User: The target is V-type ATP synthase subunit D from Solanum.

Target sequence: MQIYVIHEIIRIFKYNILSNRRVNALVNVVKPRLENTVLYFKGELDELERENFFRLKKIQGYKKREIEKQMAAARLYAVKKAVEDISLKRGISLGSAYNLLSHVSQKDEDIVF

Starting binder: NSDDVDDAILAGLDQAEQQLKITEKLAKVAKKTGDPELERSVRRGLMSVLFSVIKIYNVAINQ

Here is the predicted structure of the unmutated complex.
Amino acid sequence: MQIYVIHEIIRIFKYNILSNRRVNALVNVVKPRLENTVLYFKGELDELERENFFRLKKIQGYKKREIEKQMAAARLYAVKKAVEDISLKRGISLGSAYNLLSHVSQKDEDIVF
Amino acid sequence: NSDDVDDAILAGLDQAEQQLKITEKLAKVAKKTGDPELERSVRRGLMSVLFSVIKIYNVAINQ
């Protein structure tokens, strides 16, 4: 049934473009038929979209948590690298270099790694 | 110009009609076999064609 309805919509649409009666025919004939066909599929679309929305939201949640883990690991590695560089450059222990880095960074209140 | 837009609209409708004919062939197979996965493919194909025609409608009305 809906296949023949869509064929009719296309046929009427093409006819009214070719005949230059476009605005009145599109609004009064084509548009209502498109709207009725959308309503026919809307129940199925809403159910499919609800199921896909919950699946997508779950996947997006996993991706967000994985990105946060990678960013935390990168921040920890960056701190480790900075401590090693300070220790090497100043000839001091890793613990002393860590304390020096922590003192310089005290103004950054969001540096919890 | 208006004639170039009309030609684009008609070409888009012809493409949508070709896609609909392919979907119609799948629908005949789905009816014969009763395959529920093929029936879902037919429904997705019909919705794709419908959205294509809606896009063309919006182009035509906004000229």
């Amino acid at each position: 049934m809906q296949i023949y309805v869509i064929h009719e919509i296309i046929r009427i649409f093409k006819y009214n473009i070719l005949s230059n009666r476009r605005v009145n025919a599109l609004v009064n004939v084509v548009k209502p038929r498109l709207e009725n066909t959308v309503l026919y599929f809307k129940g199925e679309l809403d159910e499919l979209e609800r199921e896909n929305f919950f699946r997508l939201k779950k996947i997006q949640g996993y991706k967000k948590r994985e990105i946060e883990k990678q960013m935390a690991a990168a921040r920890l590695y960056a701190v480790k690298k900075a401590v090693e560089d300070i220790s090497l450059k100043r000839g001091i222990s890793l613990g002393s270099a860590y304390n020096l880095l922590s003192h310089v960074s005290q103004k950054d209140e969001d540096i919890v790694f | 110009n208006s004639d170039d837009v009309d030609d684009a609209i008609l070409a888009g409708l012809d493409q949508a009609e070709q896609q609909l004919k392919i979907t119609e062939k799948l629908a005949k197979v789905a009816k014969k076999t009763g395959d529920p996965e093929l029936e879902r493919s037919v429904r997705r194909g019909l919705m794709s064609v419908l959205f294509s025609v809606i896009k063309i409608y919006n182009v035509a009305i906004n000229q």

All structures and binding outcomes here are computed predictions; none is measured.

The first edit is R43P, in the binder's second helix, where Arg43 forms a salt bridge with the target's Glu44. What happens?

Advisor: This variant is predicted to stabilize the complex and becomes the incumbent. Pro43 rests against target Leu45, while binder Met47 gains contact with target Val38. A nonpolar residue may suit this spot better than a charged one.

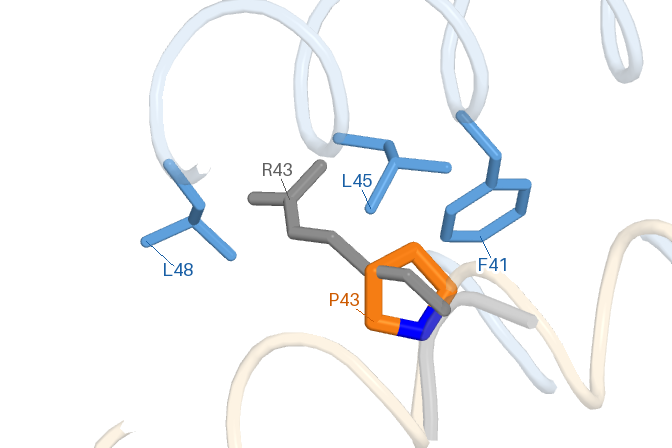
R43P near target Phe41, Leu45 and Leu48, with the old binder overlaid on the new pose, the old side chain gray, the new orange and target residues blue. Throughout, dashed lines are the polar contacts of just the one model drawn; the discussion ignores those that don't recur across predictions.

User: Next door, binder Arg44 touches target Leu45 and pairs with Glu49. What does R44E do?

Advisor: Predicted affinity holds steady, so the incumbent stays. Glu44 still touches Leu45, but the salt bridge goes, as do binder Arg40's contacts with target Leu48 and Asn52. These interactions appear dispensable.

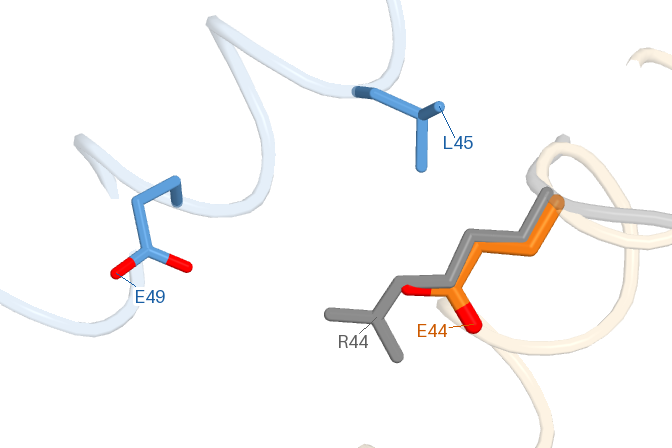
R44E beside target Leu45 and Glu49.

User: Binder Met47 lies against target Val38, Phe41 and Lys42. How does M47R fare?

Advisor: It is expected to be a weaker binder and is set aside. Arg47 contacts only target Leu45, and binder Pro43 loses its contact there. A positive charge probably fits poorly between hydrophobic side chains and a lysine.

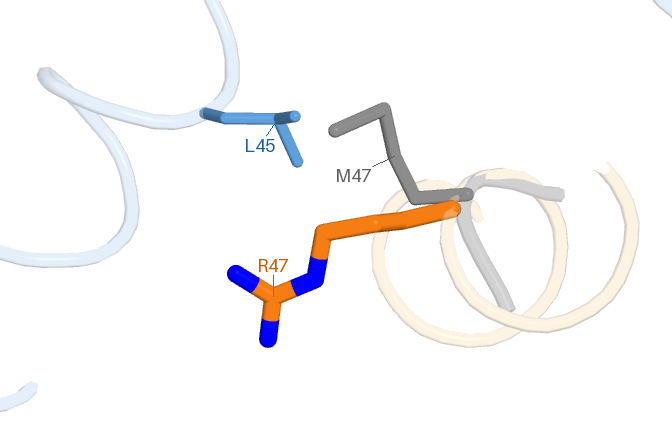
M47R with target Leu45, the old binder overlaid on the new pose.

User: In the binder's first helix, Leu13 meets target Phe13 and Lys14. What about L13Y?

Advisor: Predicted affinity falls, and leucine stays. Tyr13 touches the same two residues, while contacts elsewhere shuffle: binder Asp6 switches from target Arg22 to Arg21, and binder Leu46 loses target Ile6. The larger ring may nudge the helices out of position, though the contacts show no clear cause.

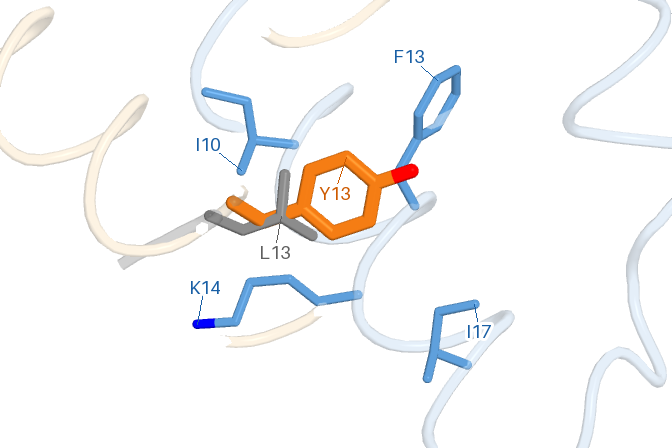
L13Y among target Ile10, Phe13, Lys14 and Ile17.

User: And M47A, at the binder methionine that reaches target Val38, Phe41 and Lys42?

Advisor: The edit is predicted to destabilize the complex and is dropped. Ala47 only grazes target Leu45. Taken with the arginine variant, this suggests that the site needs a side chain that is both long and nonpolar.

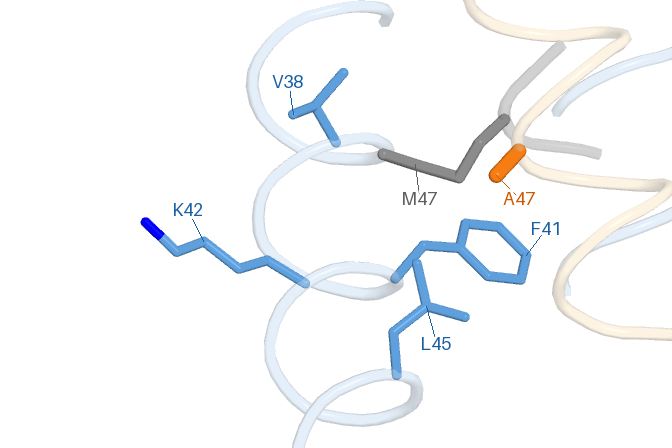
M47A with target Val38, Phe41, Lys42 and Leu45.

User: Binder Tyr57, late in the second helix, contacts target Phe13, Leu26 and Lys31. What comes of Y57R?

Advisor: It is expected to reduce affinity sharply, so the incumbent stands. No reliable bound arrangement emerges, leaving the new contacts unknown. Plausibly, arginine's charge is unwelcome in a largely hydrophobic pocket bordered by Lys31.

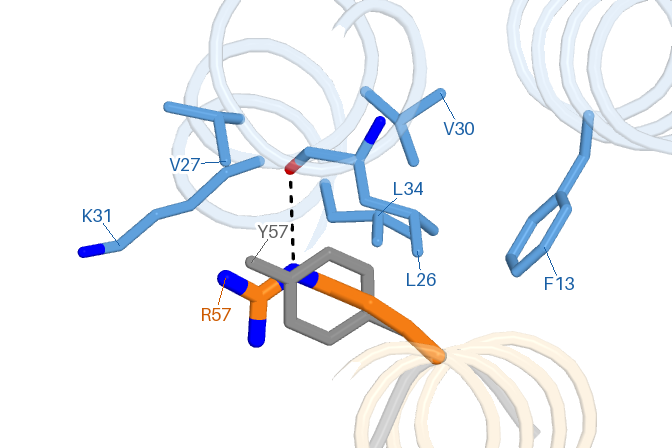
Y57R with target Phe13, Leu26, Val27, Val30, Lys31 and Leu34.

User: Glu24, in the binder's first helix, touches target Ile3 and hydrogen-bonds to His7. What is the forecast for E24A?

Advisor: Predicted affinity falls steeply, and the variant is discarded. The binder cannot be placed with confidence. Alanine cannot make that hydrogen bond and offers little surface to Ile3, so it may remove an anchor.

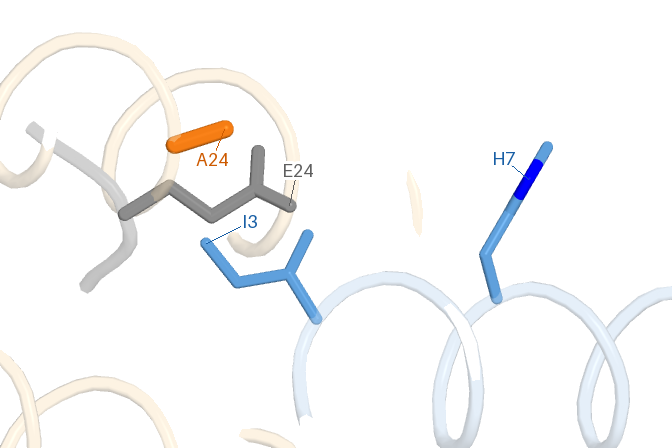
E24A beside target Ile3 and His7.

User: The incumbent's Pro43 touches target Leu45. How does P43M compare?

Advisor: Expected affinity is about the same, and proline remains. Met43 reaches target Phe41, Leu45 and Leu48, while binder Met47 loses target Val38. Since both residues serve, the earlier gain probably reflects nonpolar character, or removal of arginine, more than proline's particular shape.

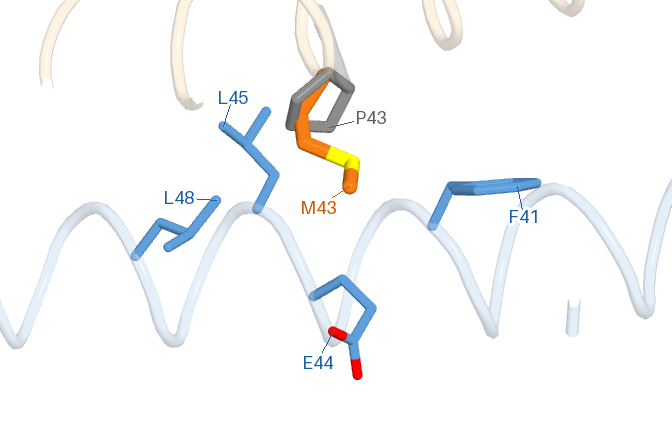
P43M with target Phe41, Glu44, Leu45 and Leu48.

User: Binder Val53 sits among target Ile10, Phe13 and Leu34. What follows from V53F?

Advisor: This is expected to be a much weaker binder, with no trustworthy docked structure, so valine is kept. Although the site is hydrophobic, a phenyl ring is probably too large for the space between those residues.

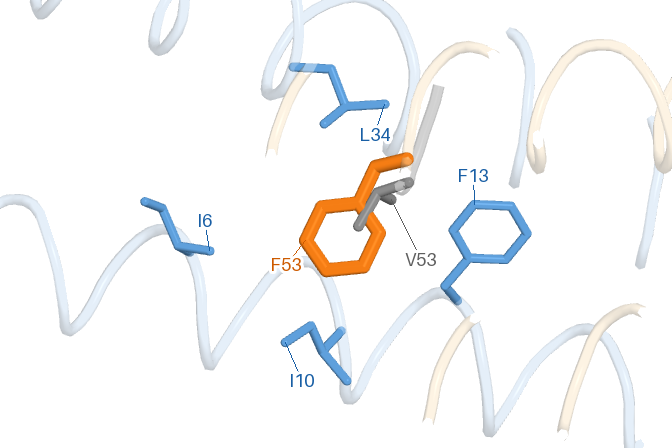
V53F among target Ile6, Ile10, Phe13 and Leu34.

User: What about L10E? Binder Leu10 lies along target Lys14 and Ile17.

Advisor: The predicted stability of the complex is essentially unchanged, as is the incumbent. Glu10 merely brushes Ile17, so leucine's packing here seems to contribute little.

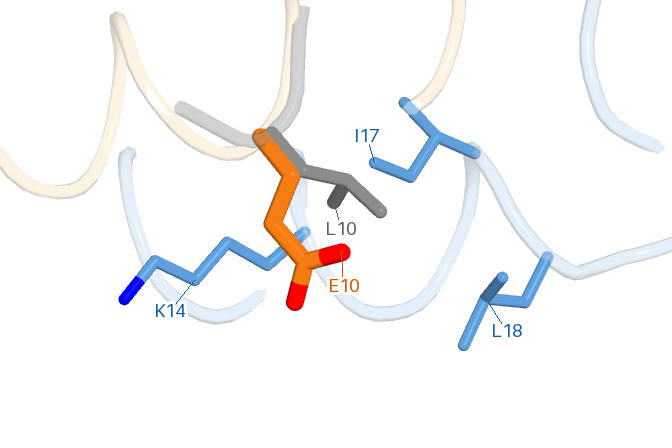
L10E near target Lys14, Ile17 and Leu18.

User: E24K reverses the charge of the binder residue facing target Ile3 and His7. With what result?

Advisor: It is expected to reduce affinity and is not kept. Lys24 retains Ile3 but loses the hydrogen bond to His7, and binder Met47 slips off target Val38 and Lys42. The drop is smaller than with alanine, suggesting that a long side chain helps and glutamate's hydrogen bond adds more.

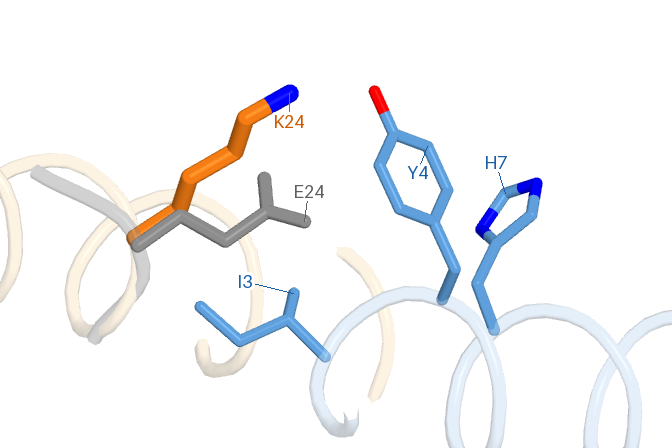
E24K with target Ile3, Tyr4 and His7.

User: Binder Ile54 contacts target Leu34. How does I54T do?

Advisor: Predicted affinity hardly moves, and isoleucine stays. Thr54 scarcely reaches Leu34; elsewhere, binder Leu50 gains target Phe41 and binder Met47 loses target Val38. The position apparently tolerates a smaller, more polar residue.

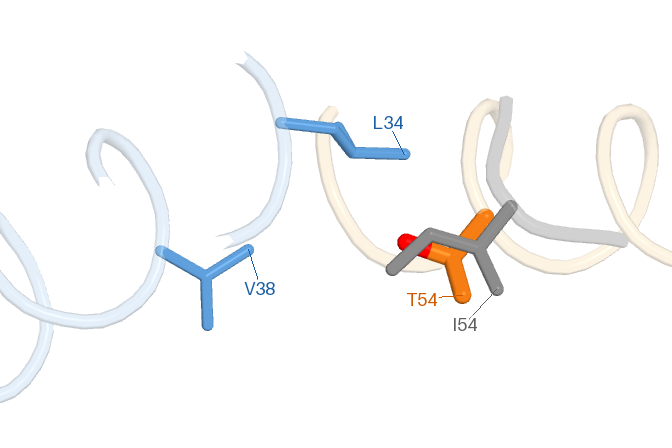
I54T beside target Leu34 and Val38.

User: Early in the binder's first helix, Asp6 touches target Ile17 and forms a salt bridge with Arg22. What does D6W bring?

Advisor: It is expected to enhance affinity, making this variant the incumbent, with Pro43 retained. Trp6 lies against Ile17 and the target loop's Arg21. Binder Asp3 gains a salt bridge to Arg21, while binder Ile9 loses Ile17. The broad indole ring can cover both an aliphatic side chain and an arginine, which, with the new ion pair, may outweigh the lost one.

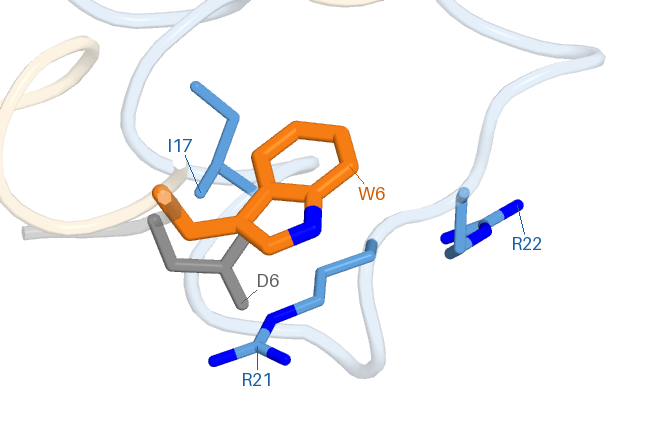
D6W with target Ile17, Arg21 and Arg22.

User: On that background, what about Y57M? Binder Tyr57 still meets target Phe13, Leu26 and Lys31.

Advisor: Predicted affinity rises, and Met57 joins Trp6 and Pro43 in the incumbent. It keeps Phe13 and Lys31 and trades Leu26 for Val27, Val30 and Leu34. Binder Pro43 and Leu50 also gain target Phe41, though a few other contacts lapse. Flexible and uncharged, methionine probably fills this hydrophobic pocket better than a rigid ring, without arginine's penalty.

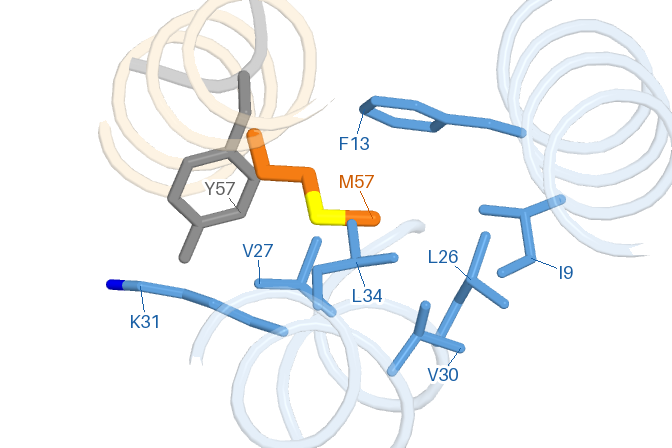
Y57M among target Ile9, Phe13, Leu26, Val27, Val30, Lys31 and Leu34.

User: Binder Leu50 contacts target Ile6, Thr37, Val38 and Phe41. Does L50M alter anything?

Advisor: It is expected to bind about equally well, so leucine is retained. Met50 keeps those partners and adds target Leu34. Either nonpolar side chain seems to fill the site adequately.

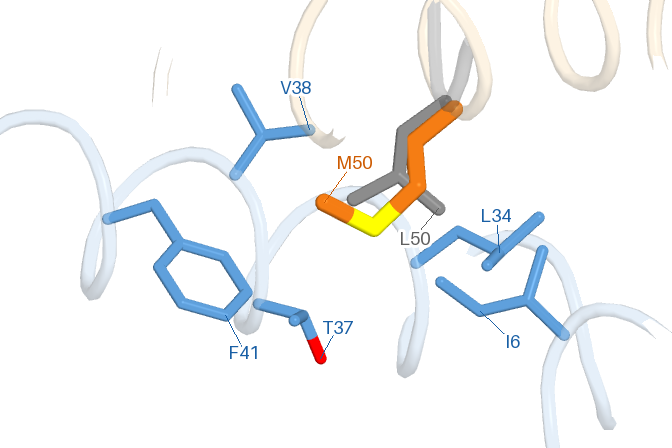
L50M with target Ile6, Leu34, Thr37, Val38 and Phe41.

User: And E39Q, where Glu39 in the binder's second helix only skims target Leu48?

Advisor: Predicted affinity stays level, and the edit is not adopted. Gln39 makes the same faint contact, so charge probably matters little this far out on the rim.

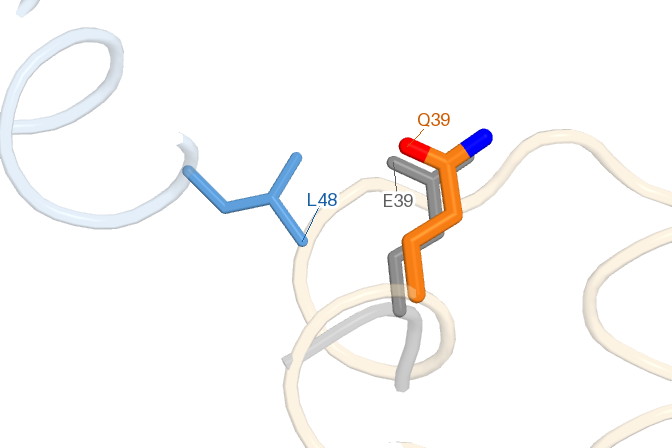
E39Q near target Leu48.

User: Which design comes out best overall?

Advisor: The one carrying D6W/R43P/Y57M. It is expected to be a far stronger binder than the starting design, and its interface is modelled with confidence.

Final binder: NSDDVWDAILAGLDQAEQQLKITEKLAKVAKKTGDPELERSVPRGLMSVLFSVIKIMNVAINQ

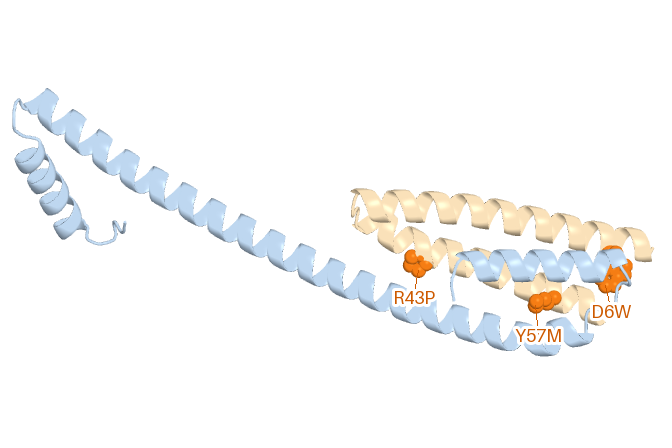
The whole final complex, with the target pale blue, the binder pale orange and the side chains that differ from the start as orange spheres.

User: What does this target want from a binder?

Advisor: The predictions favor two helices covering its hydrophobic surface with side chains of well-matched size. On the binder's second helix, that means a nonpolar residue at 43 beside target Leu45, methionine at 47 against target Phe41 and Lys42, leucine or methionine at 50, compact valine at 53, and methionine at 57 in the pocket around target Phe13, Val30 and Leu34.

On the first helix, they favor tryptophan at 6 against target Ile17 and Arg21, leucine at 13 by target Phe13, and glutamate at 24 to hydrogen-bond with target His7. Binder positions 10, 39, 44 and 54 each tolerate the one substitution tried.

They argue against arginine at binder positions 43, 47 and 57, aromatic bulk at 13 and 53, alanine at 24 and 47, and lysine at 24.